The target was the competence protein ComFB from Gammaproteobacteria.

Target sequence: MNFENIHNYYEKLVFERLQDEVAEKQGITDEDLLEDVACVALNRLPTRYVRYDVDTAFFMSDEERQHMEIQVAAAVDAALEYVQQNGLLHEAG

Starting nanobody, numbered sequentially along the chain: EVKLVESGGGLVQPGGSLRLSCAASGSISDFLLIGWYRQTPGKQRDLVADILNDGSAGYGDSVKGRFTISRDNTKNTVYLQMNSLKPEDTAVYYCYGYRGGNKSYWGQGTQVTVSS

A model of the two together, with the target as the first chain:
Amino acid sequence: MNFENIHNYYEKLVFERLQDEVAEKQGITDEDLLEDVACVALNRLPTRYVRYDVDTAFFMSDEERQHMEIQVAAAVDAALEYVQQNGLLHEAG
Amino acid sequence: EVKLVESGGGLVQPGGSLRLSCAASGSISDFLLIGWYRQTPGKQRDLVADILNDGSAGYGDSVKGRFTISRDNTKNTVYLQMNSLKPEDTAVYYCYGYRGGNKSYWGQGTQVTVSS
């Protein structure tokens, strides 16, 4: 039995936001900080499992996808603020 | 500065209900997303529920089917109806708003305690 094609869709969205809005636009490229932010954000978000090799757009409405994208934006931005303010994880890196 | 103020917390027995309110000093239509997180001591804040301007609602895994989020734009308020409450729902509940960009808006929190 192989579950390699089953993924939490929130992980994909968090990773994309970290690359596009945090790393590229804000210039924050410290990998330890980015990983801490990802963990904080993901632990605050629910789960949405999908099959990678199935057309996810077919099983997920545009409304649901838009909601998840905004949820992820909010969670990542809040997680970045939290990690930067607490400094604890960043300072350990 | 936009402020979010929670109310409606308190002590309730298991199986009971509470309704939380979150009033905004500015228009709640200014937020792309507004909703609720909760926090227990020693843990990070955890999504409870959120709602978009178009009324689309999302829920955390542990509260689906028991909690309902709603908004009333005329009262500038978001509500969280909490039913079938359990001891593990005990937490500080924070109202949260997101307007885009890097700024998060948090209320001061309201304590919900579910105990016999």

All structures and shifts in binding described here were computed, and none was checked by experiment.

## Variant 1

With D50S + Y98F, the modelled interface deteriorated sharply, and no reliable pose emerged. In the parent, here the starting nanobody, D50 in CDR2 hydrogen-bonded to target H67 and Q71. Y98 in CDR3 bonded to target R17 and D77 while resting against A73 and A74. Serine has less reach than aspartate and phenylalanine lacks tyrosine's hydroxyl, so either change could have removed a polar anchor.

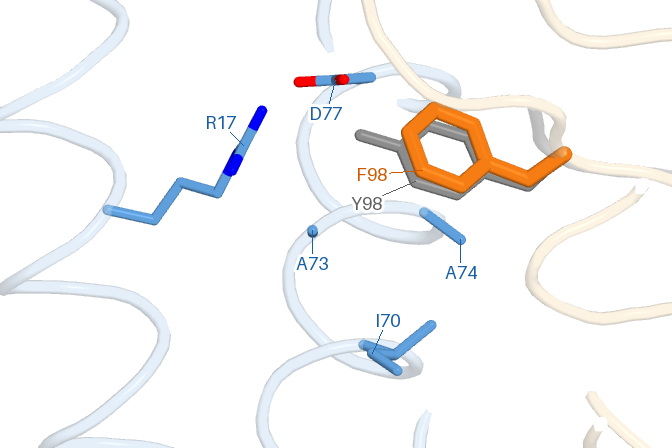
Y98F laid onto the parent's pose near target R17, A74 and D77, with the old side chain gray, the new one orange and target residues blue. Each close-up shows one of several predicted models, with close polar atoms joined by dashes; the description keeps to bonds found in a majority of the models.

## Variant 2

L33K + S56M was expected to be a much weaker binder and could not be placed with confidence. L33 in CDR1 had packed against target I70 and Q71, and S56 in CDR2 had hydrogen-bonded to target H67. Lysine may have brought charge to a patch suited to hydrocarbon, while methionine could not replace serine's hydroxyl.

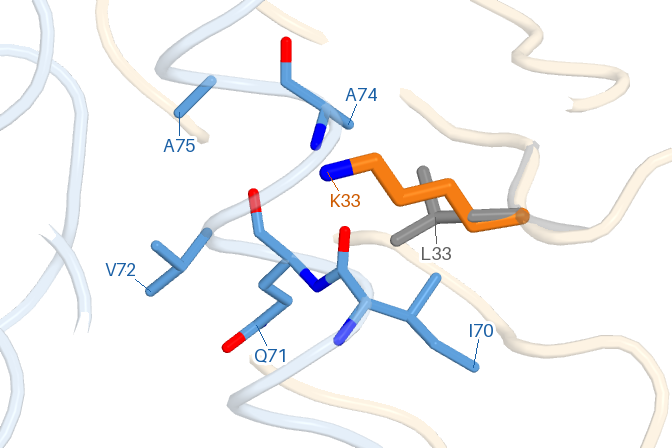
L33K superimposed on the parent's pose beside target I70, Q71 and A74.

## Variant 3

S56A + Y96K also made the modelled interface far worse, leaving the pose uncertain. The parent's Y96, in CDR3, lay over target A74 and A78 and hydrogen-bonded to the backbone of A74. Small alanines leave a helix surface open to a flat ring, which a flexible, charged lysine probably mimicked poorly. S56A also removed the group that had bonded to target H67.

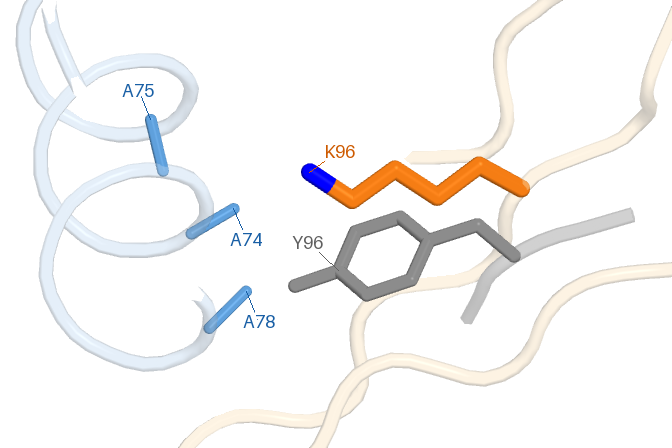
Y96K beside target A74, A75 and A78.

## Variant 4

A far weaker binder was expected from G58N + Y98A, which had no dependable pose. G58 in CDR2 had only grazed target H67 and Q71. Alanine at binder position 98 discarded both the ring and the hydroxyl that engaged the target helices. That loss was a plausible cause, although the new asparagine could also have contributed.

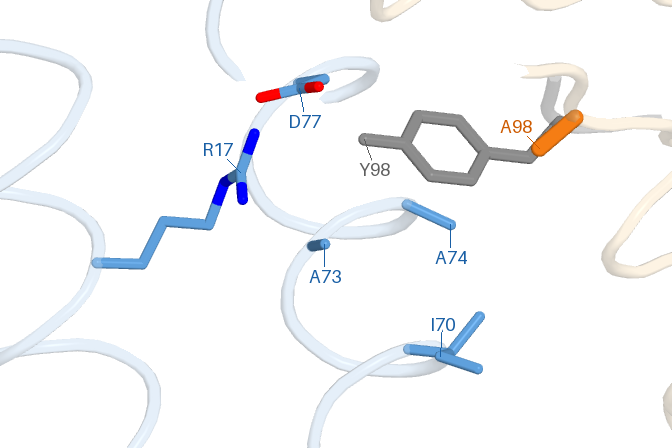
Y98A overlaid on the parent's pose near target R17, A73, A74 and D77.

## Variant 5

The modelled interface improved with L32E + G58F, and this variant became the parent. Binder position 32, in CDR1, made only glancing contact with target I70 before and after. F58, however, packed against target P46 and H67, whose rings offer good surfaces for an aromatic side chain. This packing probably outweighed the hydrogen bonds lost from binder S56, D61 and N102 to target H67, T47 and Q26, respectively, though F58 was not tested alone.

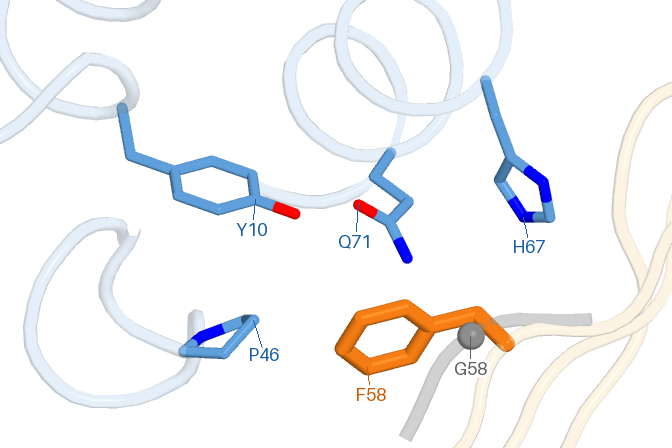
G58F among target Y10, P46, H67 and Q71.

## Variant 6

L52I + S104N left the modelled interface about as good as before and was not kept. In CDR2, isoleucine covered target H67 and I70 as leucine had. Binder position 104 traded a hydrogen bond to target D77 for packing on A78. Binder S56 regained its bond to target H67, but framework L47 lost its backbone bond to target R44, and Y98 its bond to target R17. Gains and losses appeared to cancel.

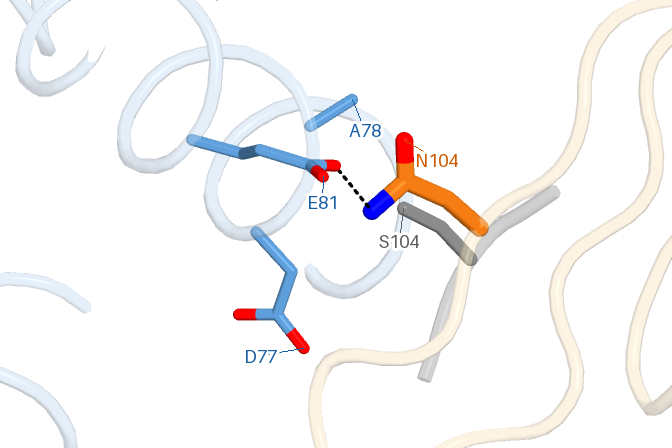
S104N near target D77, A78 and E81.

## Variant 7

Y98A + N102S was expected to bind far more weakly, and no trustworthy pose was found. The parent's Y98 bonded to target R17 and packed on A73, A74 and D77, whereas N102 in CDR3 merely brushed the target. Since Y98A had now fared badly with two different partner changes, losing the tyrosine was the likelier explanation.

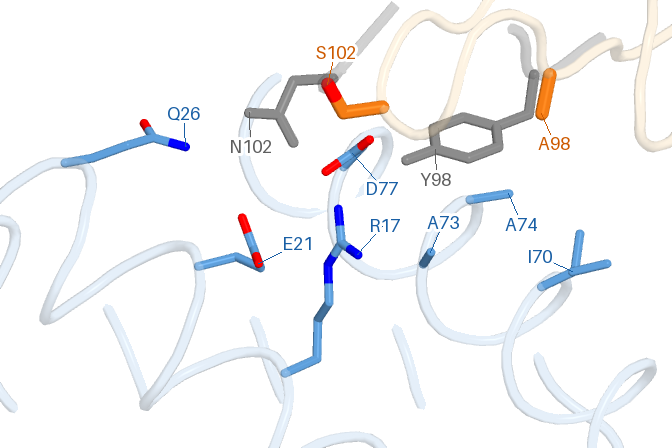
Y98A + N102S near target R17, Q26, A74 and D77.

## Variant 8

Under D50E + F58M, the modelled interface deteriorated greatly. Glutamate kept the charge of binder D50 but lost its hydrogen bonds to target H67 and Q71, suggesting that side-chain length mattered. M58 still met target P46, but packed on Q71 in place of H67. Binder L47 lost its hold on target R44 and P46, and new contacts from binder L33, Q44 and R45 apparently did not compensate.

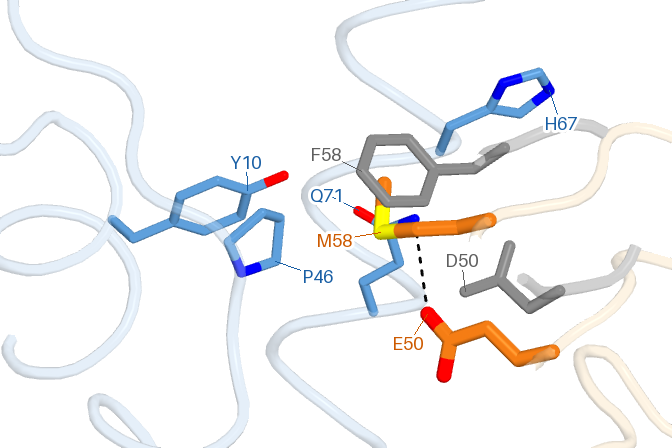
D50E + F58M around target P46, H67 and Q71.

## Variant 9

G101I + S104N was expected to be a stronger binder and became the new parent. G101 in CDR3 had made no lasting contact, but isoleucine reached target E21, presumably using the hydrocarbon stretch that even a glutamate offers. Binder N104 packed on target D77 and A78 in place of serine's bond to D77. S104N had brought no net gain alongside L52I, which pointed toward I101 without isolating its effect.

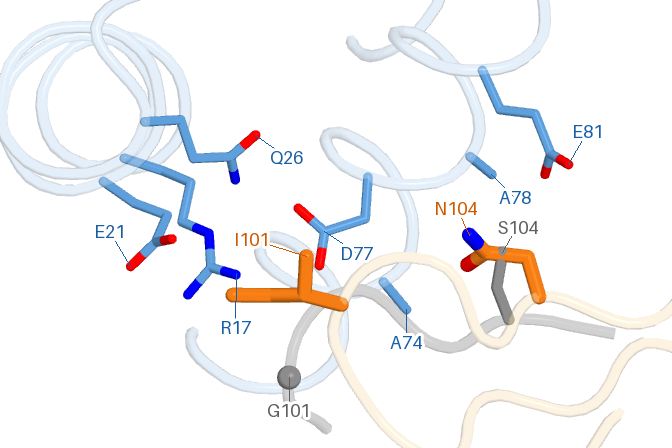
G101I + S104N near target E21, D77 and A78.

## Variant 10

The modelled interface deteriorated with L33V + F58Y. The shorter V33 kept contact with target I70 but no longer packed on Q71. Y58 covered target P46 and H67 as phenylalanine had, with no new bond from its hydroxyl. Binder L47 also lost its backbone bond to target R44, and N104 its packing on target D77. Either change might have loosened the fit.

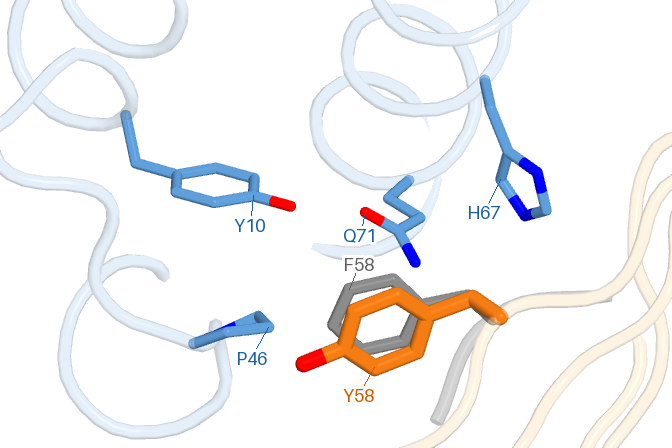
F58Y beside target P46, H67 and Q71.

## Variant 11

I101R + N104E was expected to be a weaker binder. R101 gave up the packing on target E21 and only skimmed D77. E104 left target D77 and A78 for a salt bridge with R44, perhaps pushed away by the acidic helix surface. Binder S56 regained target H67, but framework Y37 and L47 lost contacts with target R44, and Y96 lost its backbone bond to target A74. The salt bridge seemed a poor trade.

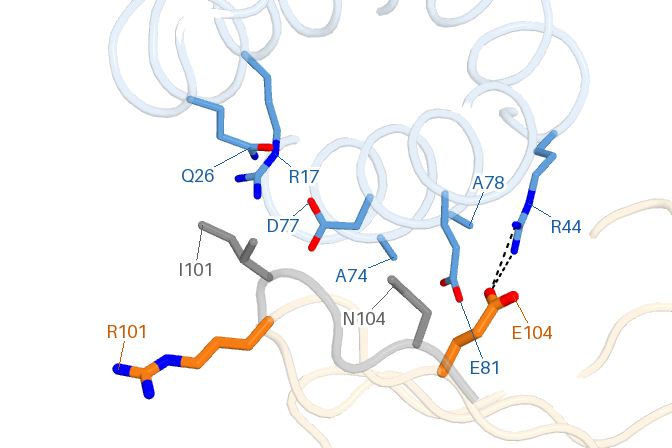
I101R + N104E with target R44, D77, A78 and E81.

## Variant 12

L33W + S56F caused a large deterioration in the modelled interface, with no convincing pose. Binder L33 had fitted against target I70 and Q71, while S56 lay at the fringe of target H67. Two bulky rings may have crowded this helix, although the clash could not be located without a pose.

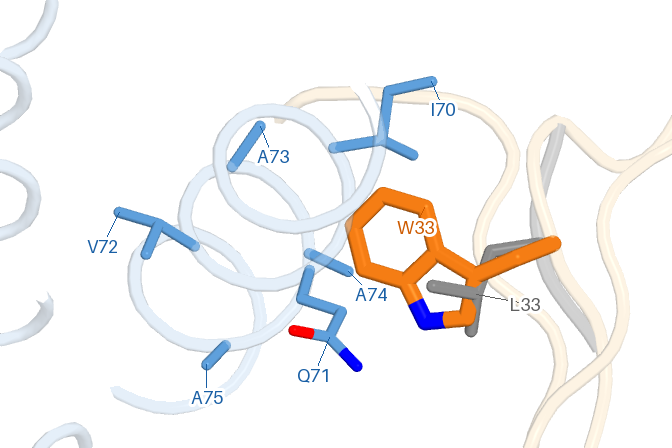
L33W placed on the parent's pose near target I70, Q71 and A74.

## Variant 13

A stronger binder was expected from A57R + N102R, which took over as parent. Position 57 in CDR2 remained barely in contact with target H67. Binder position 102, previously without a steady partner, now hydrogen-bonded through its backbone to target D77. Binder D50 lost packing on target Q71 but kept its hydrogen bonds. Added positive charge may have suited the acidic target, though neither arginine formed a salt bridge.

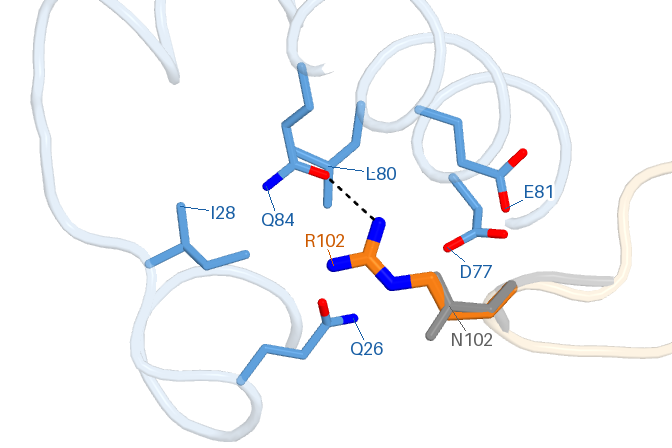
N102R near target D77, L80, E81 and Q84.

## Variant 14

With D50L + F58L, the modelled interface deteriorated severely and the pose became unreliable. Leucine resembles aspartate in shape, but its side chain could not reproduce the hydrogen bonds from binder D50 to target H67 and Q71. F58L also removed the ring lying against target P46 and H67. Both losses plausibly weakened the same patch.

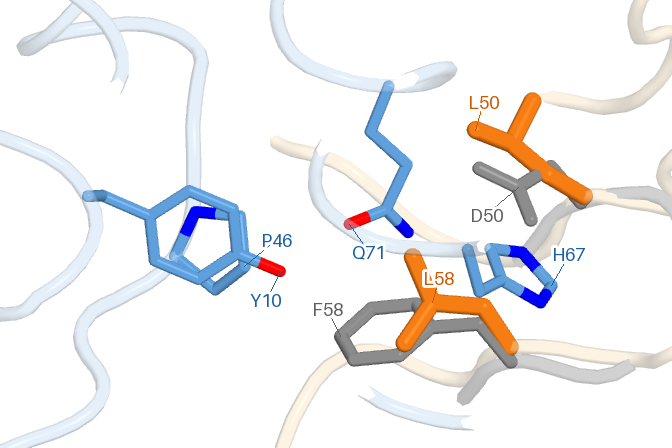
D50L + F58L laid onto the parent's pose around target P46, H67 and Q71.

## Variant 15

R102L + N104Y was expected to be a far weaker binder. L102 lost the backbone bond to target D77. The parent's N104 hydrogen-bonded to target D77 and E81; tyrosine kept only the E81 bond, while packing on D77, A78 and E81. Binder Y98 actually gained bonds to target R17 and D77, so the contacts did not readily explain so large a decline.

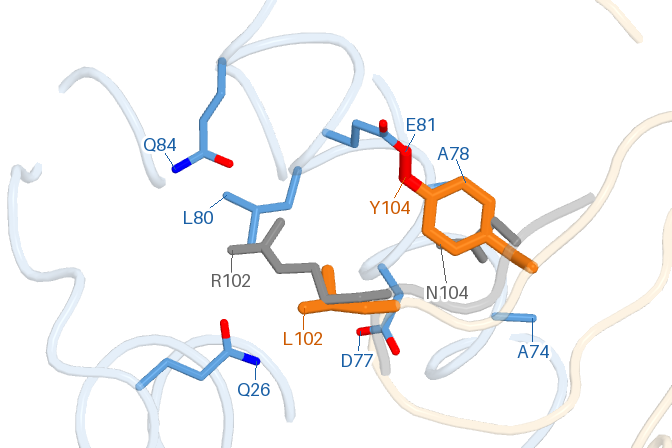
R102L + N104Y beside target D77, A78 and E81.

## Variant 16

The modelled interface deteriorated with R57T + I101S. T57 remained as peripheral to target H67 as arginine had been, while the small S101 lost the packing on target E21. Binder Y98 and R102 gained contacts with target D77, but N104 lost its bond there, and framework Q44 lost its bond to target R44. As in variant 11, leaving E21 may have been costly, though lost charge offered another explanation.

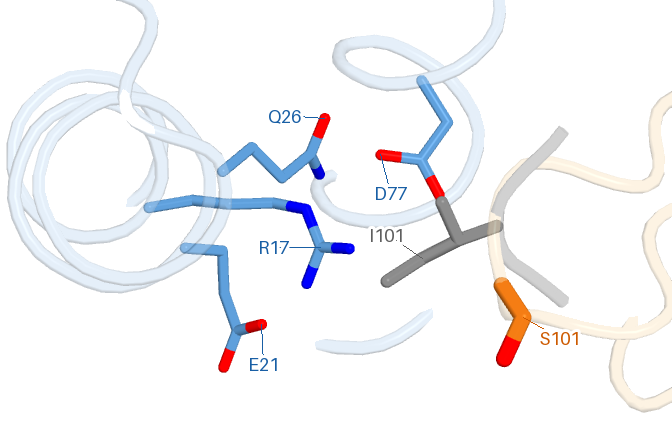
I101S near target R17, E21, Q26 and D77.

## What the predictions favored

Variant 13 was the best design overall, carrying L32E + A57R + G58F + G101I + N102R + S104N. It had a confidently modelled interface and was expected to be a much stronger binder than the starting nanobody.

Final sequence: EVKLVESGGGLVQPGGSLRLSCAASGSISDFELIGWYRQTPGKQRDLVADILNDGSRFYGDSVKGRFTISRDNTKNTVYLQMNSLKPEDTAVYYCYGYRGIRKNYWGQGTQVTVSS

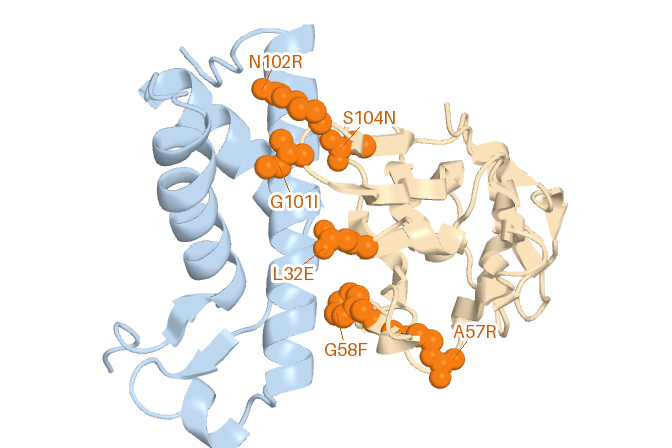
The final complex, with the target pale blue, the binder pale orange and side chains that differ from the start as orange spheres.

Around target H67, I70 and Q71, the predictions favored a short hydrogen-bonding acid at binder position 50, medium-sized hydrophobic residues at 33 and 52, and phenylalanine at 58 reaching across to target P46. Binder S56 added a bond to target H67, while framework Q44 and L47 held the neighboring target R44.

Along target A74 to E81, they favored tyrosines at binder positions 96 and 98 covering the helix, asparagine at 104 bonding to the target's acids, and arginine at 102 with its backbone against target D77. Isoleucine at binder position 101 extended the interface to target E21.

Because changes came in pairs, these preferences remained inferences. The predictions argued against replacing binder D50, Y96 or Y98, changing the size or charge of L33, giving up the packing of I101, or placing an acid or bulky ring at 104. Extra contacts were no guarantee of improvement when established ones were lost.